# A minibinder for a DUF3861 domain-containing protein

The target is a DUF3861 domain-containing protein from Acidobacteriaceae.

Target sequence: MPLFRITVEPLPAASSALPEDASALVFDVDNHDDIIAIARRMNGRFDLDEPTSQAFAIGLKLFGEVILKNRQREPFSLIRPAMADFMKAVKGQHTSDSSAQ

Starting binder sequence: GAEDILEAISKLEDEAFEIMDKVEEDFPDDPELQEQLYDAYSALNSFVFYFDPKDEGYEEEFERLVKAYDQALKTYEKRKEEREAQ

Co-folded model of the target and the binder:
């Protein structure tokens, strides 16, 4: 399985500065997918701008791995029906985009 | 077309999801076998994100994923048959 280093670095907001002791959160994960390649392929899909597309793709794959590995126990088991509905809707969006050409 | 392919993907995803539960139950001490099914499921799940129906090779990639899933399933079934013969 490919390994990835996730870094979440705080940035100053337009109207505020970072605390002096702000630091990045860094952790390593594996994933069944190349999450960088997915994020790049998804860019511009679903009428999302690039930062939103990338956040969606990365979030979906990281969240999905946790749900998959823990799917038989609460609270992770509770989301299965909603995730199935969500994935059906995502697939429906692909079909609609293809037809709209 | 794409509608048929995505519907087939959805059915294989549901099947793979259930089989992952069975592999974990049947072979809790075999993470390599479990990982084969997880890989097949993940590839099926991710197809809609990797490939657009307008992409060249869309159908060929679908067929590749179906074959990969079928191979993972056959590996699991062979292991189950071997256990039952003991």
């Amino acid at each position: 399985m490919p390994l990835f280093r996730i870094t979440v670095e705080p940035l100053p907001a337009a109207s505020s500065a970072l605390p002096e002791d702000a630091s990045a959160l860094v952790f390593d994960v594996d994933n069944h997918d190349d999450i960088i390649a997915i994020a790049r392929r998804m860019n511009g899909r679903f009428d999302l701008d690039e930062p939103t597309s990338q956040a969606f793709a990365i979030g979906l794959k990281l969240f999905g791995e946790v749900i998959l590995k823990n799917r038989q126990r609460e609270p992770f088991s509770l989301i299965r029906p909603a995730m199935a509905d969500f994935m059906k809707a995502v697939k429906g969006q692909h079909t609609s985009d293809s037809s709209a050409q | 077309g794409a509608e048929d392919i995505l519907e087939a993907i959805s059915k294989l995803e549901d099947e793979a999801f259930e089989i992952m539960d069975k592999v974990e139950e049947d072979f809790p001490d075999d993470p390599e076998l479990q990982e084969q099914l997880y890989d097949a499921y993940s590839a099926l799940n991710s197809f809609v994100f990797y490939f657009d129906p307008k992409d060249e090779g869309y159908e060929e990639e679908f067929e590749r994923l179906v074959k990969a899933y079928d191979q993972a399933l056959k590996t699991y079934e062979k292991r189950k048959e071997e256990r039952e013969a003991q």

Every structure and every effect on binding described here is predicted, and none rests on measurement.

## F49L

F49L, when placed in the starting design, shifts predicted binding unfavorably. F49, in the binder's second helix, lies against the target's nonpolar M42, L60, M87 and V90, and its backbone hydrogen bonds to target R45. The leucine mutant cannot be placed reliably on the target, which suggests that this patch needs a broad aromatic ring.

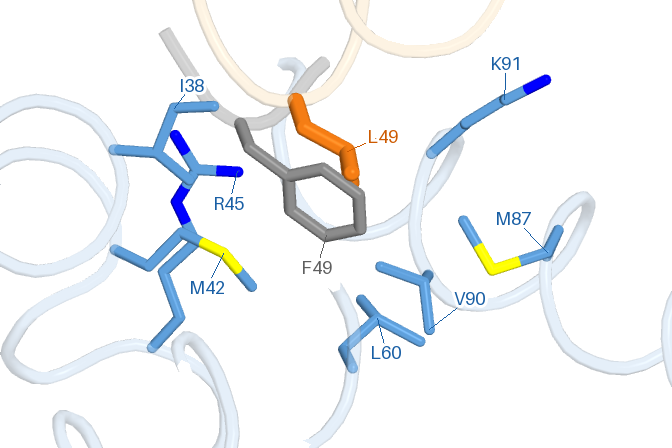
F49L, with the old side chain in gray, the new one in orange, and target residues including M42, L60, M87 and V90 in blue. Only one of the repeated predictions is pictured each time, with dashes for its possible hydrogen bonds; the description keeps to bonds found in a majority of the models.

## Y38V

Carrying Y38V, the binder is predicted to bind far better than the starting design. In helix 2, the tyrosine rests on target K69, whereas valine meets target L68, a natural partner for an aliphatic group. Removing the bulky ring may let the helices settle differently, since binder D14 and D21 gain salt bridges to target K88 and R80. This mutant becomes the running best.

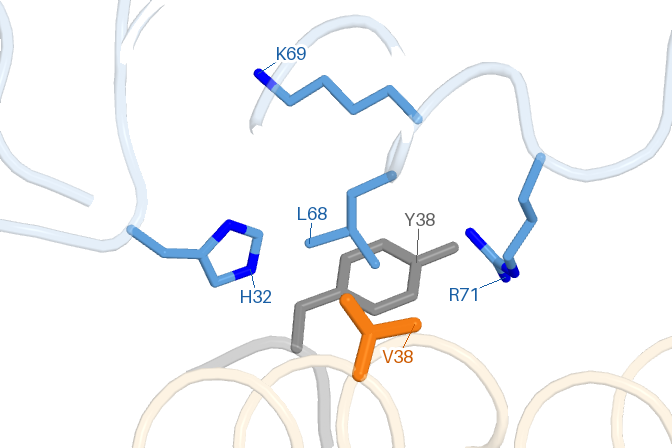
Y38V beside target H32, L68, K69 and R71.

## E13S, D14S and D21A

With E13S, D14S and D21A, the binder is expected to bind much less tightly. The original helix 1 carboxylates pair with target K91, K88 and R80, respectively, and D21 also hydrogen bonds to target Q72. The mutant has no dependable binding mode. Stripping so much charge from opposite a basic surface is a plausible cause, though the blame cannot be assigned to one mutation.

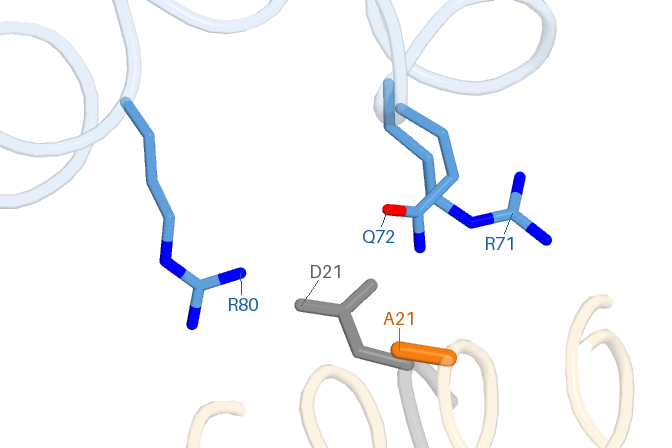
D21A near target R71, Q72 and R80.

## F17W and E24D

The verdict on F17W with E24D is improved predicted binding. In helix 1, F17 touches target R80, while the larger tryptophan also reaches L68 and R71; an indole suits both leucine and the flat faces of arginines. Binder D24 keeps the glutamate's salt bridge to target R71 and adds a hydrogen bond to Q72. Either mutation could be responsible, and both pass into the running best.

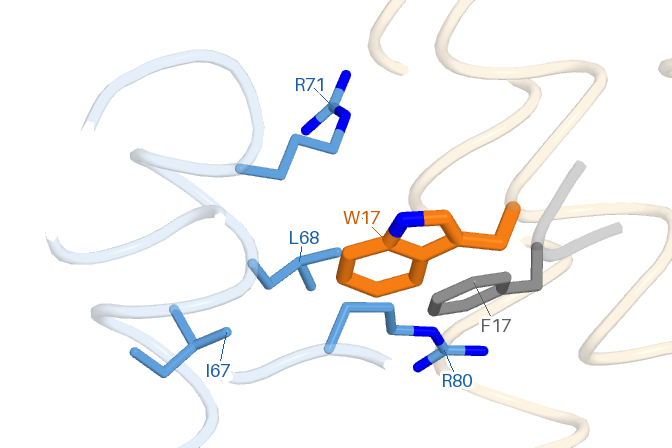
F17W among target I67, L68, R71 and R80.

## D39M

D39M, introduced into the running best, moves predicted binding in an unfavorable direction. The helix 2 aspartate hydrogen bonds to target H32, which methionine only grazes. The histidine appears to prefer a polar partner at this position.

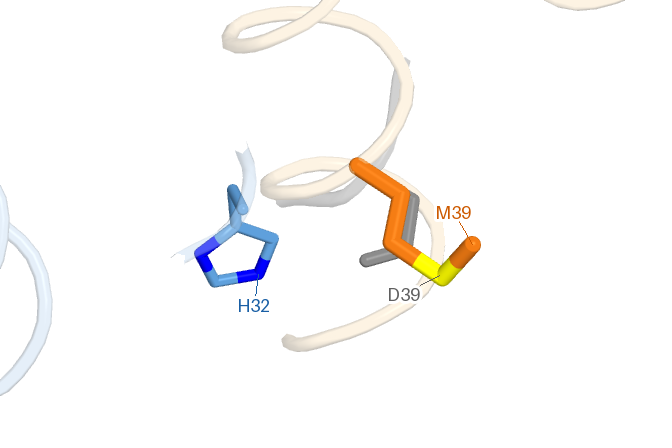
D39M next to target H32.

## Y41H

Carrying Y41H, the binder is modelled as binding worse than the running best. Binder Y41, in helix 2, leans on target L68 and hydrogen bonds to R80. Histidine loses that bond and hardly reaches the leucine, while binder W17 also loses contact with L68. The smaller ring is probably too short to serve both partners.

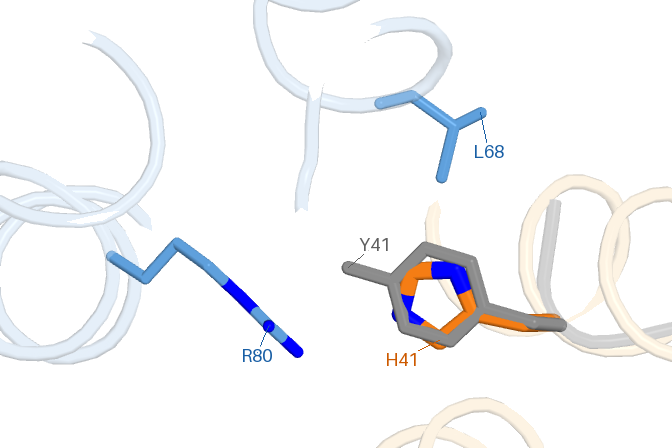
Y41H with target L68 and R80.

## F49V and D52Y

With F49V and D52Y, binding is expected to be much weaker. In the running best, F49 nestles among target I38, M42, M87, V90, K91 and H94, and D52, in the loop after helix 2, forms salt bridges with target R41 and R45. No credible complex emerges for the mutant. Valine would underfill the pocket and tyrosine cannot replace the charge, so either could do the damage.

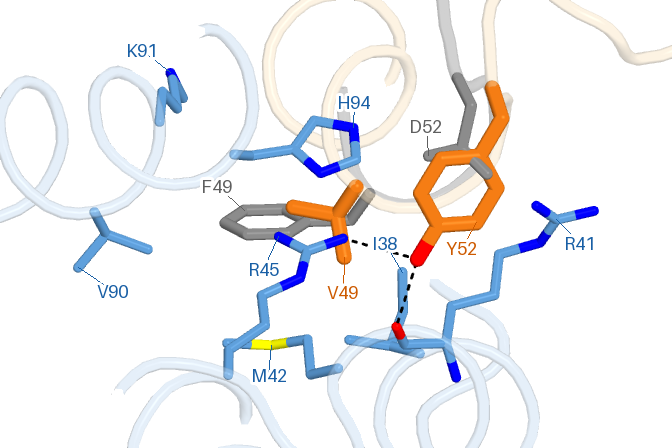
F49V and D52Y, with target residues including R41, M42, R45 and V90.

## D24Q and Y50K

The net result of D24Q and Y50K is essentially unchanged predicted binding. Q24 hydrogen bonds to target R71 and Q72 but gives up the salt bridge. At the end of helix 2, Y50 hydrogen bonds to target D33 and the backbone of D34; lysine instead forms a salt bridge with D33 and still touches target I38. Both may be acceptable substitutes, or their effects may cancel. Neither is carried forward.

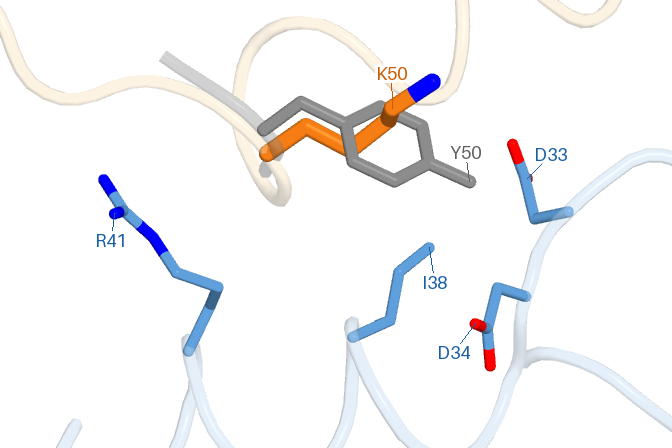
Y50K near target D33, D34, I38 and R41.

## M20D

Placing M20D in the running best shifts computed binding unfavorably. The helix 1 methionine lies across target L68 and R71. Aspartate gains a salt bridge to R71 and a hydrogen bond to target Q72, but it leaves L68, and binder D24 loses its own bridge to R71. The new charge seems merely to displace an existing pairing at the cost of nonpolar contact.

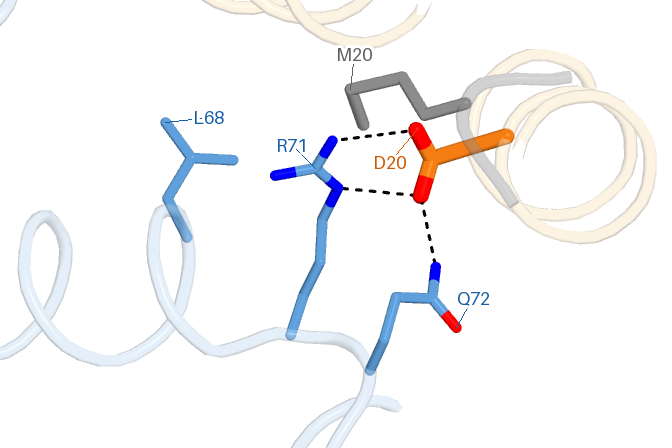
M20D beside target L68, R71 and Q72.

## S42H and F49I

Carrying S42H and F49I, the binder is predicted to bind far worse than the running best. Binder S42, in helix 2, sits against target H32, whereas histidine lies along target K61, G64, E65 and L68. I49 retains target M42 and M87 but loses I38, V90, K91 and H94. The whole binder shifts, perhaps pushed by the larger residue at 42, less well anchored at 49, or both.

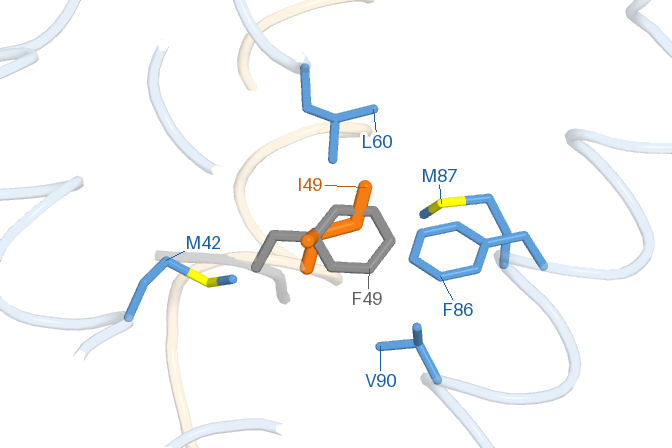
F49I with target M42, L60, F86, M87 and V90, the old binder superimposed on the new pose.

## A2H and S10Q

With A2H and S10Q, the binder is expected to hold the target much less tightly. Position 2, at the start of helix 1, makes no lasting target contact with either residue. Binder S10 hydrogen bonds to target K88, and glutamine keeps the contact without the bond. These modest changes do not explain so large a drop.

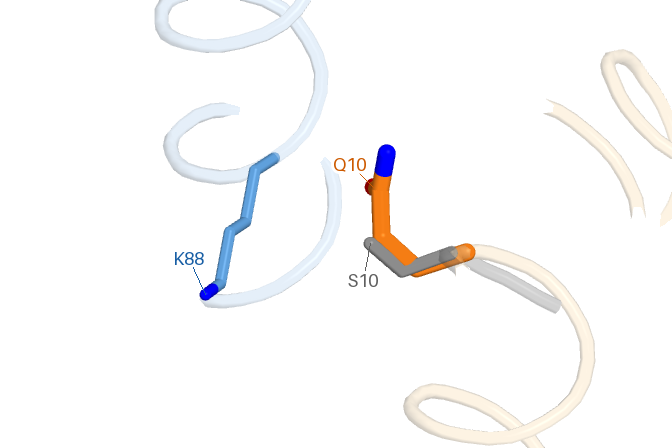
S10Q next to target K88.

## N45M and F49Y

The outcome of N45M with F49Y is much poorer predicted binding. Binder N45, in helix 2, has a backbone hydrogen bond to target K91, and the mutant finds no trustworthy placement. Tyrosine preserves the ring at 49 but may force a hydroxyl into a largely nonpolar pocket; the methionine could also contribute.

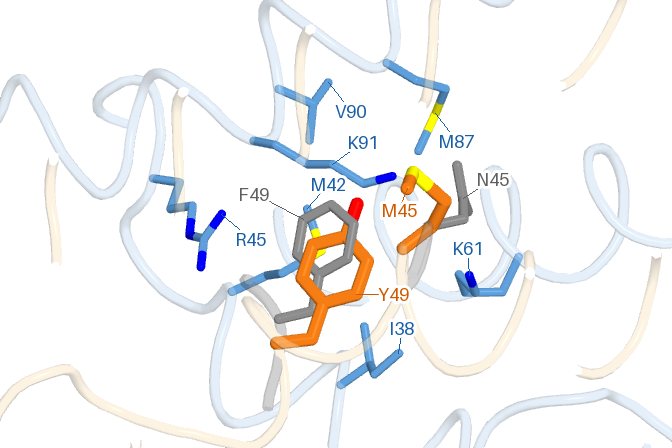
F49Y and N45M, with target residues including M42, M87, V90 and K91.

## L6K, E13R and F49H

L6K, E13R and F49H together shift predicted binding sharply for the worse. In helix 1, L6 touches target T95 and E13 pairs with target K91. The mutant's position on the target is uncertain. New positive charges near K91 could be repelled, and histidine is smaller and more polar than the phenylalanine in the pocket, but these effects cannot be separated.

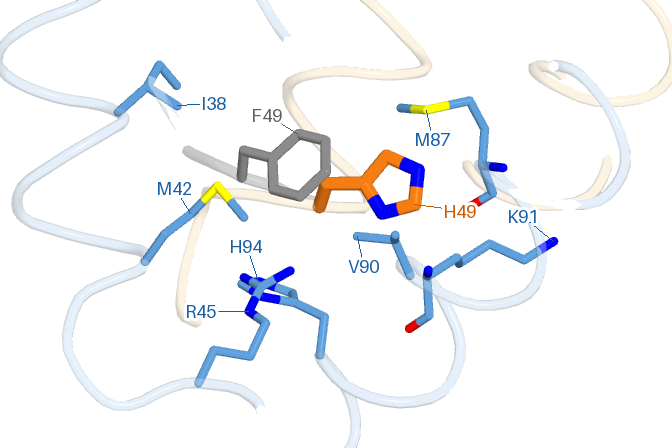
F49H among target residues including I38, M42, M87 and V90.

## M20Y and D24W

Carrying M20Y and D24W, the binder is computed to bind far worse than the running best. M20 covers target L68, and D24 makes polar contacts with target R71 and Q72. With aromatic rings on these neighboring helical turns, no reliable complex is found. Crowding is a likely cause, possibly compounded by the lost salt bridge.

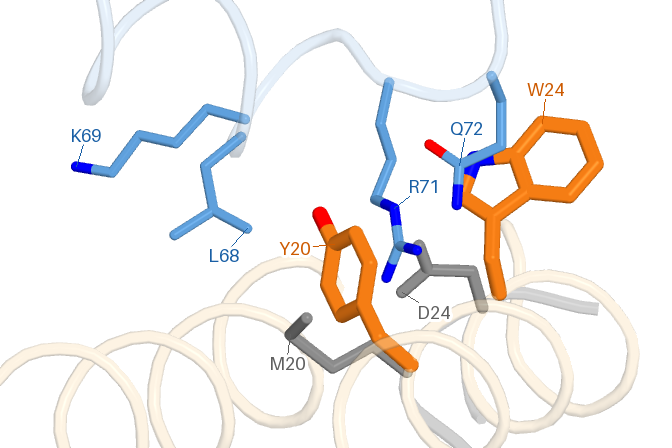
M20Y and D24W near target L68, K69, R71 and Q72.

## V38M, S42A and T75D

With V38M, S42A and T75D, the binder is expected to bind about as tightly as before. M38 keeps valine's contact with target L68 and extends to H32, while A42 rests on that histidine as serine does. Position 75, in helix 3, has no persistent target contact. A flexible aliphatic residue at 38 and a small one at 42 seem acceptable, but the running best is unchanged.

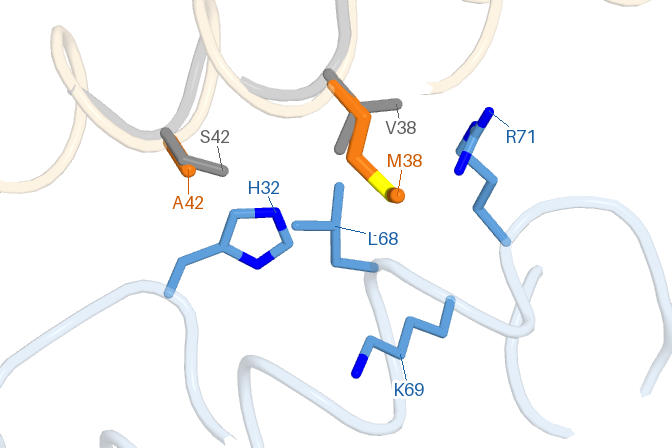
V38M and S42A beside target H32, L68, K69 and R71.

## Y50W and K54T

For Y50W with K54T, the result is much poorer predicted binding. Y50 fits against target D33 and I38, whereas binder K54, in the following loop, only brushes target S98 and Q101. The mutant has no well-defined binding mode. Tryptophan is the likelier culprit, being bulkier and lacking the hydroxyl, although it is not tested alone.

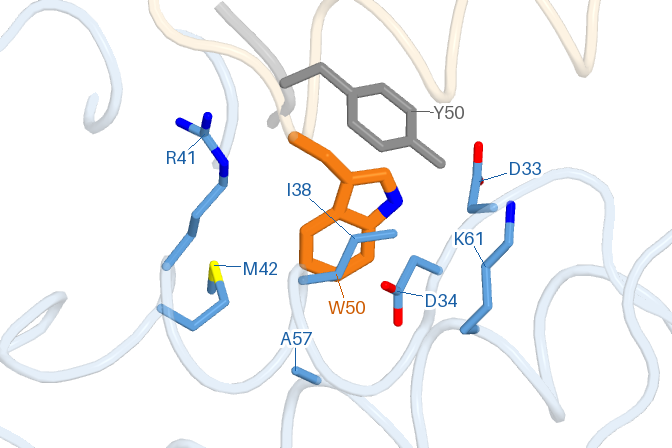
Y50W with target residues including D33, D34, I38 and R41.

## V48I and P53A

V48I and P53A, added to the running best, shift modelled binding unfavorably. In helix 2, V48 touches target K91, and isoleucine spreads onto V90 and H94 as well. However, neighboring binder F49 loses K91, and alanine gives up the loop proline's contact with target T95. A looser loop or a nudged helix may outweigh the added contact.

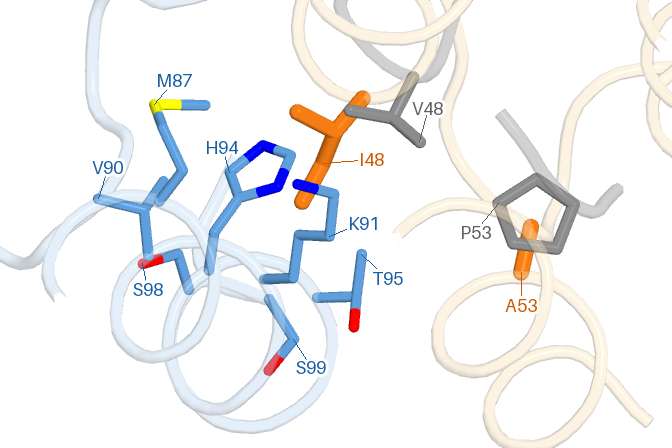
V48I and P53A near target residues including V90, K91, H94 and T95.

## S10N, D14N and D21G

Carrying S10N, D14N and D21G, all in helix 1, the binder is predicted to bind better than the running best. N10 stays against target K88 but hydrogen bonds to K91 instead. N14 exchanges salt bridges with target R80 and K88 for a hydrogen bond to R80, and position 21 is marginal to the interface before and after. The contacts do not clearly explain the gain or single out a mutation, but they suggest that charge is dispensable at 14 and 21. All three mutations are kept.

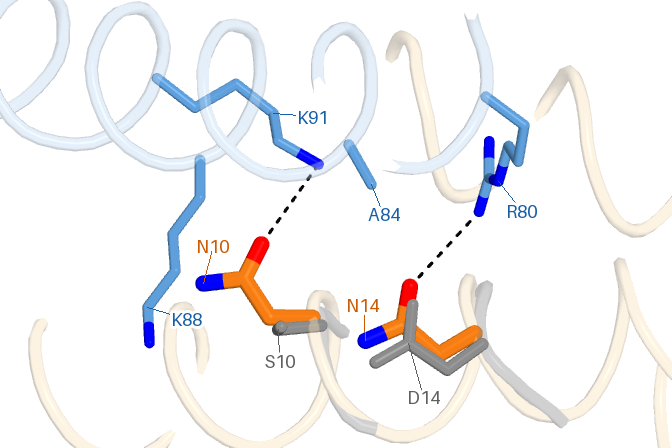
D14N and S10N with target R80, A84, K88 and K91.

## The final design

The last mutant is the best overall, combining S10N, D14N, F17W, D21G, E24D and Y38V. Its interface is modelled with confidence, and its predicted binding is far better than that of the starting design.

Final binder sequence: GAEDILEAINKLENEAWEIMGKVDEDFPDDPELQEQLVDAYSALNSFVFYFDPKDEGYEEEFERLVKAYDQALKTYEKRKEEREAQ

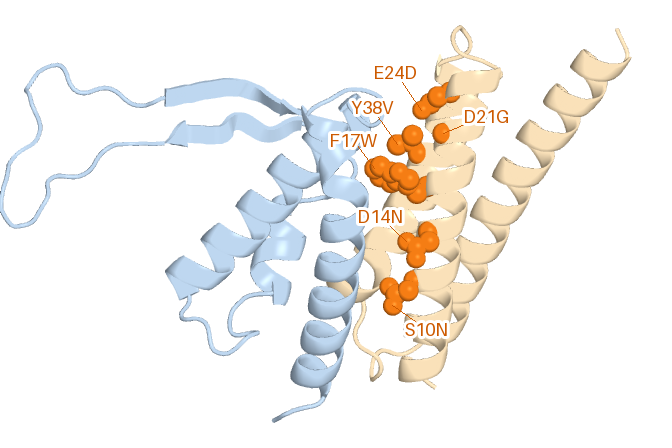
The final complex, with the target in pale blue, the binder in pale orange, and side chains that differ from the start as orange spheres.

## What this target wants from a binder

The predictions favor phenylalanine at binder position 49, in the pocket around target M42, M87 and V90. Every mutant replacing it fares worse, although only leucine is tested alone. They also favor nonpolar cover for target L68: an aliphatic residue rather than tyrosine at 38, methionine at 20, tyrosine at 41 and, with the credit shared with D24, tryptophan at 17.

Around these patches, the favored binder offers well-placed polar partners: D39 for target H32, E13 for K91, D24 for R71, and D52 and D55 for R41. Of these, only D39 is tested in isolation. Neutral asparagines serve at 10 and 14, position 42 is best kept small, and target D33 appears to accept tyrosine or lysine at 50.

The predictions argue against trading nonpolar contact for charge at 20 and against stripping the carboxylates at 13, 14 and 21 together. Combinations that put bulky rings at 20 and 24, at 42 or at 52, tryptophan at 50, or positive charges near target K91 are likewise best avoided.